The target was SFRICE_012726, from Ditrysia.

Target sequence: MTEPELVEDFFGVYLLYCTNPKYKGRTYVGYTRDPNRRIMQHNKGIWAGGAHRTNNKGPWKMVVIVHGFPNNISALRFEWAWQNPTNSIRLQHLNLKKIPRKESEFKFKLRILSEMLRVGPWCRLPLIIRWLEPEYREEFPKQNIVSNYSFERHY

Starting minibinder sequence: DVVERAAAEARRRFDLSSVSDDSLRAFIRDFFTDIPPGVSDDGRVAHAVQLIERVVEHGFVEAIRRFGQ

All structures and binding outcomes described here were computed, and none was measured.

## Variant 1: A63S

Predicted affinity rose with A63S. In the binder's fourth helix, Ala63 had rested against the target's Ile73. Serine kept that contact and added a hydrogen bond to neighbouring Asn72, which probably explains the gain. This became the best design so far.

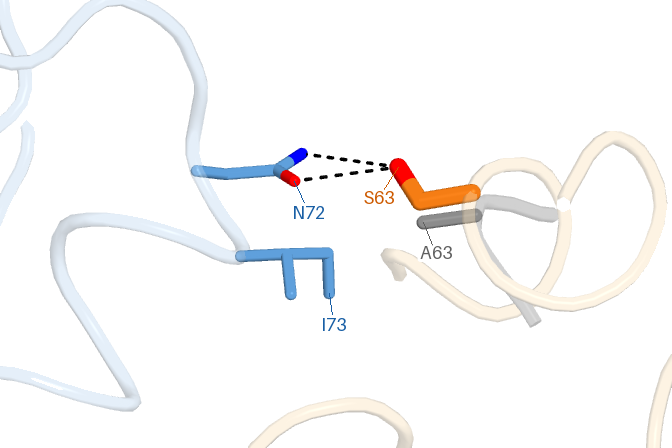
A63S beside Asn72 and Ile73, with the old side chain gray, the new one orange and target residues blue. Throughout, dashed lines are the polar contacts of just the one model drawn; some don't hold up in repeat predictions, and the text doesn't count them.

## Variant 2: F27Y and L51M

Together, F27Y and L51M caused a large predicted loss and were discarded. Phe27, in the second helix, had touched the target's Ile73, and Leu51, in the third, its Leu76 and Arg77. The variant could not be placed reliably on the target, so neither mutation could be singled out.

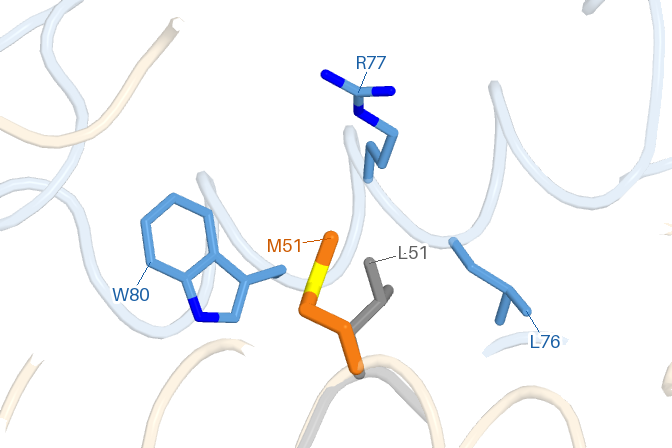
L51M near target Leu76, Arg77 and Trp80, with the variant overlaid on the earlier design's pose.

## Variant 3: I35L and V39R

Predicted affinity fell sharply with I35L and V39R, and neither was kept. Both lay in a binder loop. Leu35 met the target's Trp80 as isoleucine had, while Arg39 replaced valine's marginal contact with Asn87 by a hydrogen bond to the Thr86 backbone. Binder Arg54 and Phe60 lost contact with target Leu76, but these changes hardly explain so large a fall.

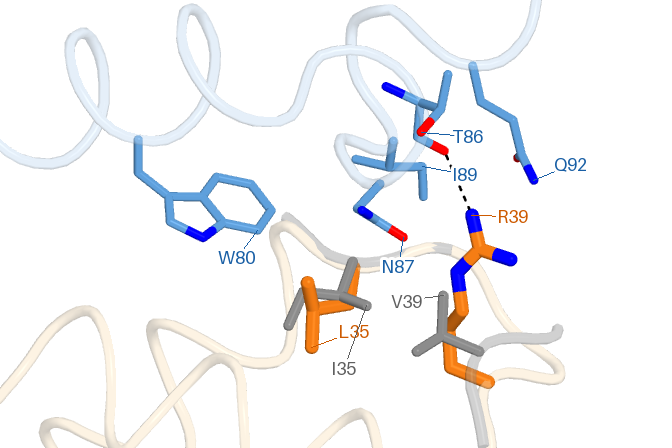
I35L and V39R with target Trp80, Thr86, Asn87, Ile89 and Gln92.

## Variant 4: R54Q

R54Q was inferior by the score and was dropped. Arg54, in the third helix, had formed a salt bridge with the target's Glu79. Neutral glutamine still lay against Leu76 but could not pair charges, the likely cause of the loss.

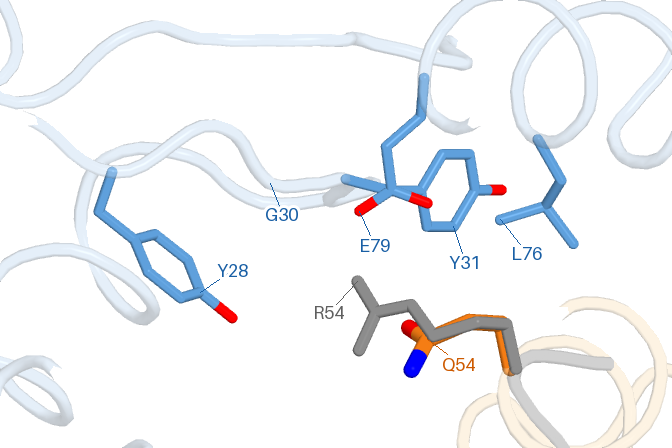
R54Q with target Tyr31, Leu76 and Glu79.

## Variant 5: L51F and F60H

Combining L51F and F60H brought a predicted gain. The larger Phe51 retained leucine's contacts with the target's Leu76 and Arg77 and also reached Trp80. In the fourth helix, His60 gave up phenylalanine's contact with Leu76, but its polar ring stayed against Tyr31 and Asn72 and hydrogen-bonded to both. Either mutation might have contributed, and both were carried forward.

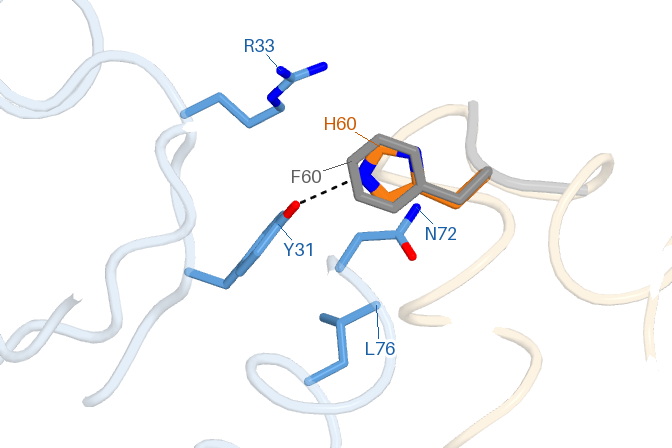
F60H with target Tyr31, Arg33, Asn72 and Leu76.

## Variant 6: V55L

V55L left predicted affinity essentially unchanged and was not adopted. Valine in the third helix had touched the target's Ile73, whereas the longer leucine met Leu76, apparently trading one hydrophobic contact for another.

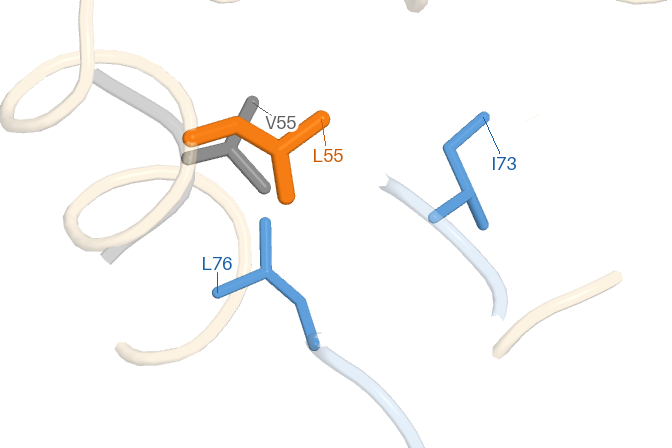
V55L beside target Ile73 and Leu76.

## Variant 7: P36K

With P36K, predicted affinity rose. In the binder loop, Pro36 had lain against the target's Asn87, Ser88, Ile89 and Gln92. Lysine left Ser88, but touched Thr86, hydrogen-bonded to its backbone and formed a backbone-to-backbone hydrogen bond with Asn87. Proline lacks an amide hydrogen, so replacing it plausibly let the loops pair more closely. Binder His47 also regained a hydrogen bond to target Trp80. This variant became the best design so far.

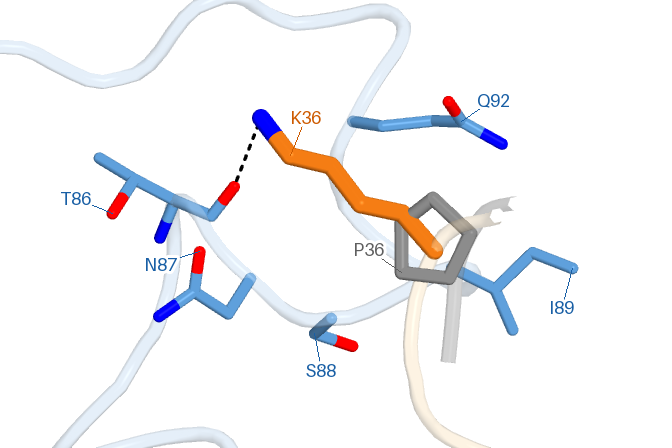
P36K against target residues Thr86 to Ile89 and Gln92.

## Variant 8: K36S and E62D

K36S with E62D was level by the score, and neither was retained. Ser36 lost the target's Thr86 and Ile89, but hydrogen-bonded to Gln92 and preserved the backbone bond with Asn87. That shared bond may have mattered more than lysine's length or charge. Position 62, in the fourth helix, had no lasting target contact in either form.

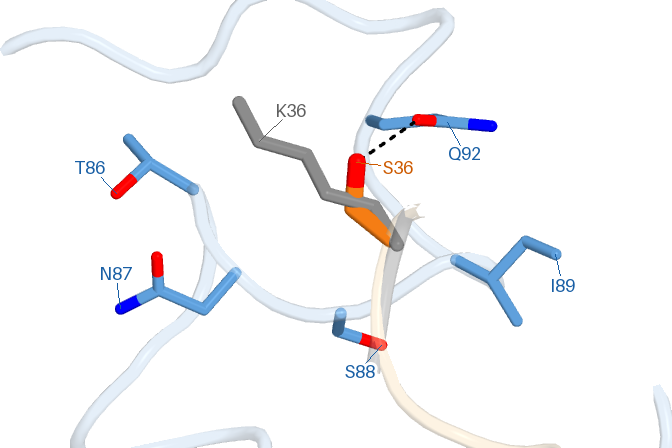
K36S against target residues Thr86 to Ile89 and Gln92.

## Variant 9: F51L

The reversion F51L produced no clear predicted change, so phenylalanine stayed. Leucine lost the target's Trp80 but still covered Leu76 and Arg77. This suggested that the earlier joint gain owed more to F60H, although the binder loop had changed in the meantime.

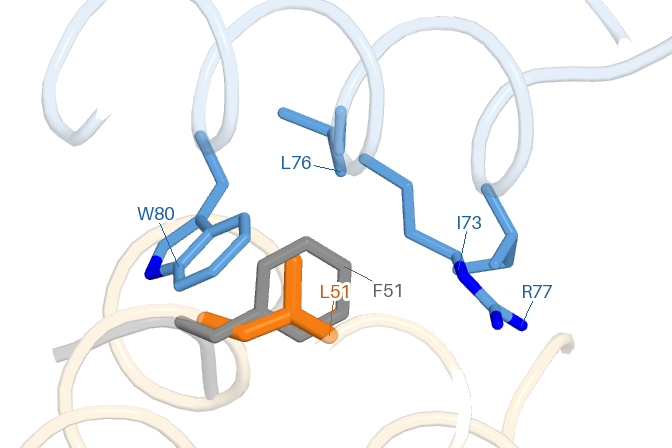
F51L with target Ile73, Leu76, Arg77 and Trp80.

## Variant 10: R54K

Predicted affinity held steady with R54K, which was not kept. Lysine preserved the salt bridge to the target's Glu79 and avoided arginine's close approach to the like-charged Arg38. Taken with the glutamine result, this pointed to positive charge as the useful feature at position 54.

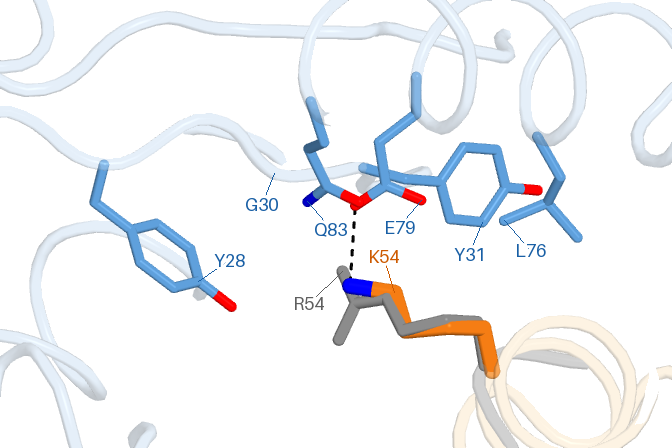
R54K with target Tyr31, Leu76, Glu79 and Gln83.

## Variant 11: H58K

H58K gave neither a predicted gain nor a loss, and histidine remained. Both residues, in the third helix, lay against the target's Tyr31. Lysine added a hydrogen bond to its backbone but brought positive charge near Arg38, effects that may have cancelled.

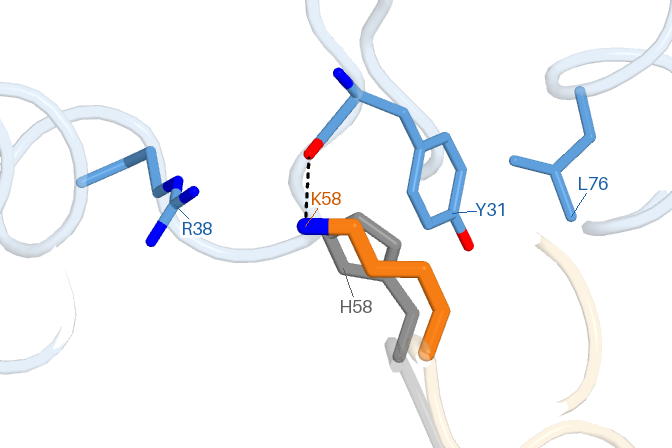
H58K with target Tyr31, Arg38 and Leu76.

## Variant 12: F27M and V55A

F27M and V55A together scored much like the best design so far and were set aside. Met27 took over phenylalanine's contact with the target's Ile73, while the small Ala55 lost Ile73 and only grazed Leu76. An aromatic ring at 27 and bulk at 55 both seemed dispensable.

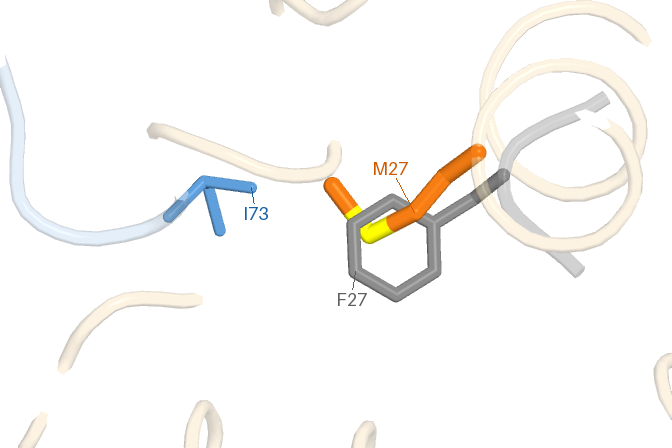
F27M beside target Ile73.

## Variant 13: Q50E

Q50E made no appreciable difference to predicted affinity and was not adopted. Neither side chain at this third-helix position contacted the target consistently, so the added charge presumably had little to act on.

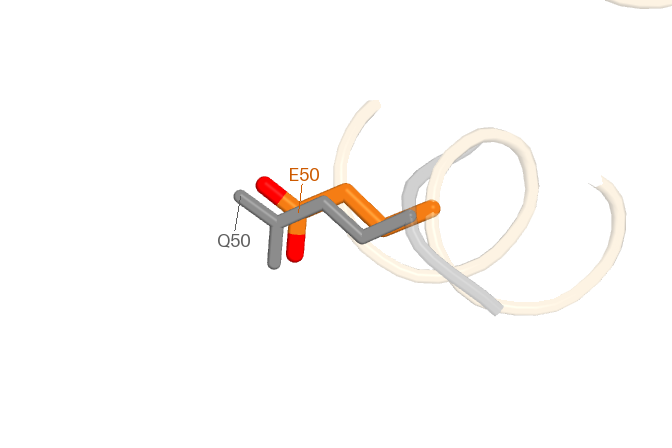
Q50E, with no target residue near enough to be drawn.

## Variant 14: I35M

Predicted affinity was also unmoved by I35M, and isoleucine stayed. Both hydrophobic side chains reached from the binder loop to the target's Trp80, and methionine offered no new contact.

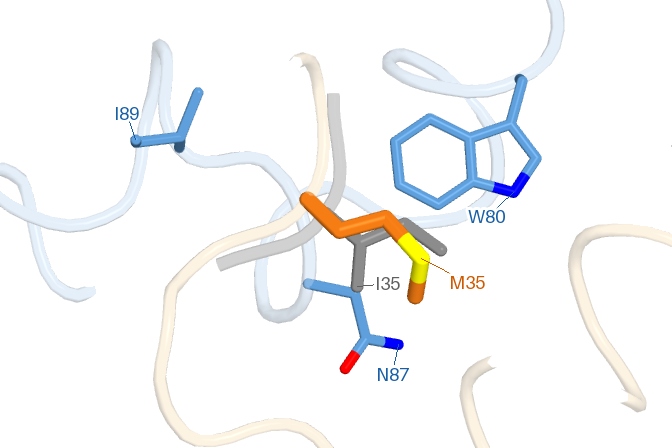
I35M with target Trp80, Asn87 and Ile89.

## Variant 15: F51N

F51N led to a predicted loss and was rejected. Phenylalanine had covered the target's Leu76, Arg77 and Trp80, whereas the short, polar asparagine scarcely reached Leu76 and Arg77 and missed Trp80. Binder Asp30 also lost its backbone hydrogen bond with Arg77. Since leucine had been tolerated, the site appeared to need hydrophobic bulk, though not necessarily a ring.

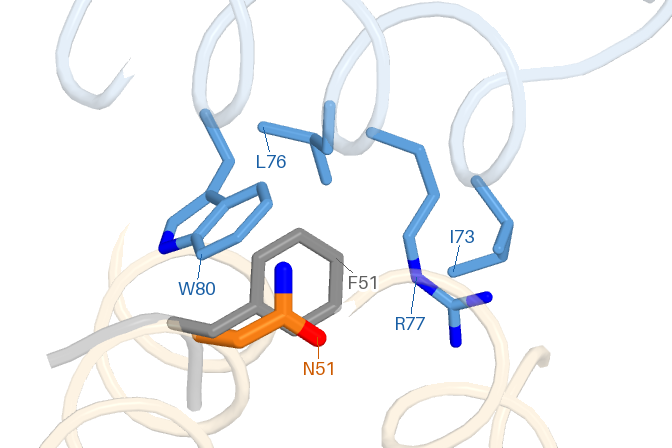
F51N with target Ile73, Leu76, Arg77 and Trp80.

## Variant 16: H60I

H60I was comparable by the score and was not retained. Isoleucine touched the target's Asn72 but lost Tyr31 and histidine's hydrogen bonds to both. Those bonds therefore seemed inessential, and the contacts left the earlier joint gain unexplained.

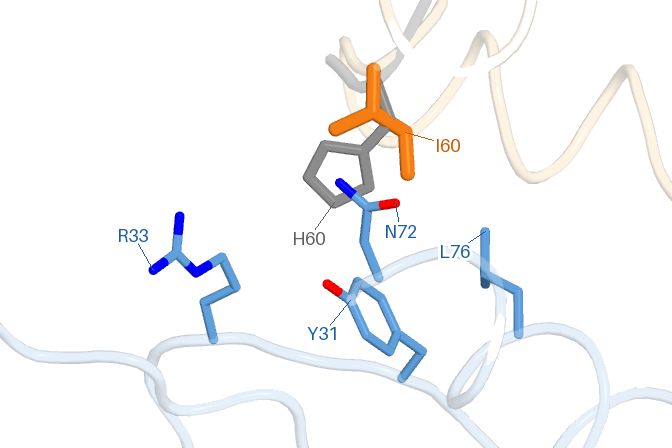
H60I with target Tyr31, Arg33, Asn72 and Leu76.

## Variant 17: F31L

With F31L, predicted affinity stayed about the same, and the mutation was not kept. Phe31, in the second helix, had rested on the target's Trp80, while leucine merely brushed Arg77. Binder Ile35 also left Trp80, but Phe51 gained contact with target Ile73, perhaps in compensation.

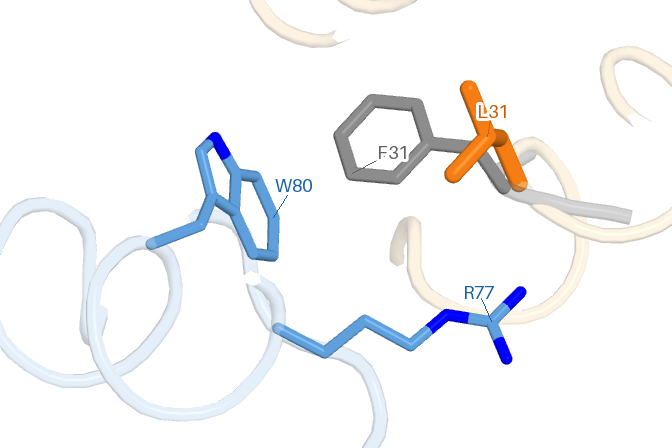
F31L near target Arg77 and Trp80.

## The best design and the target's preferences

The best design was variant 7, carrying P36K, L51F, F60H and A63S. It was far superior to the starting design by the score, and its interface was modelled with confidence.

Final sequence: DVVERAAAEARRRFDLSSVSDDSLRAFIRDFFTDIKPGVSDDGRVAHAVQFIERVVEHGHVESIRRFGQ

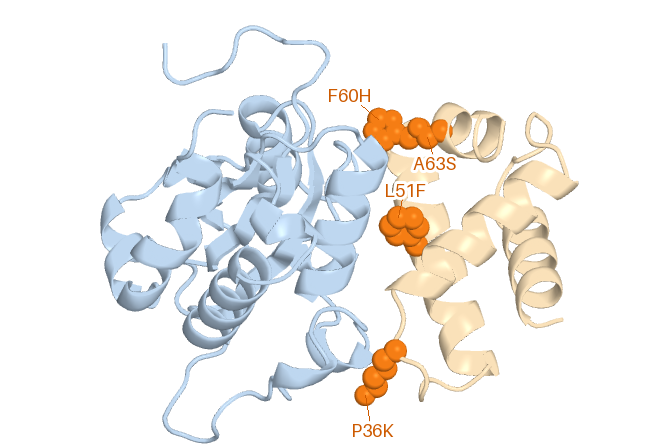
The final complex, with the target pale blue, the binder pale orange and side chains that differ from the start as orange spheres.

The predictions favored hydrophobic cover for the target's helical face at Ile73, Leu76 and Trp80, supplied by binder positions 27, 31, 35, 51 and 55. Phenylalanine or leucine suited position 51, while the others tolerated some changes in size and shape. Around this core, the predictions favored serine at 63 beside the target's Asn72, arginine or lysine at 54 opposite Glu79, and a residue at 36, such as lysine or serine, whose backbone could pair with Asn87. Histidine and isoleucine served similarly at 60.

Binder Asp30 and Asp34 formed salt bridges with the target's Arg77, Asp34 also paired with Arg90, and His47 hydrogen-bonded to Trp80 and Asn87, although none of these binder residues was tested by mutation. The predictions argued against a small polar residue at 51, loss of the positive charge at 54, a return to proline at 36, and the combinations F27Y with L51M and I35L with V39R.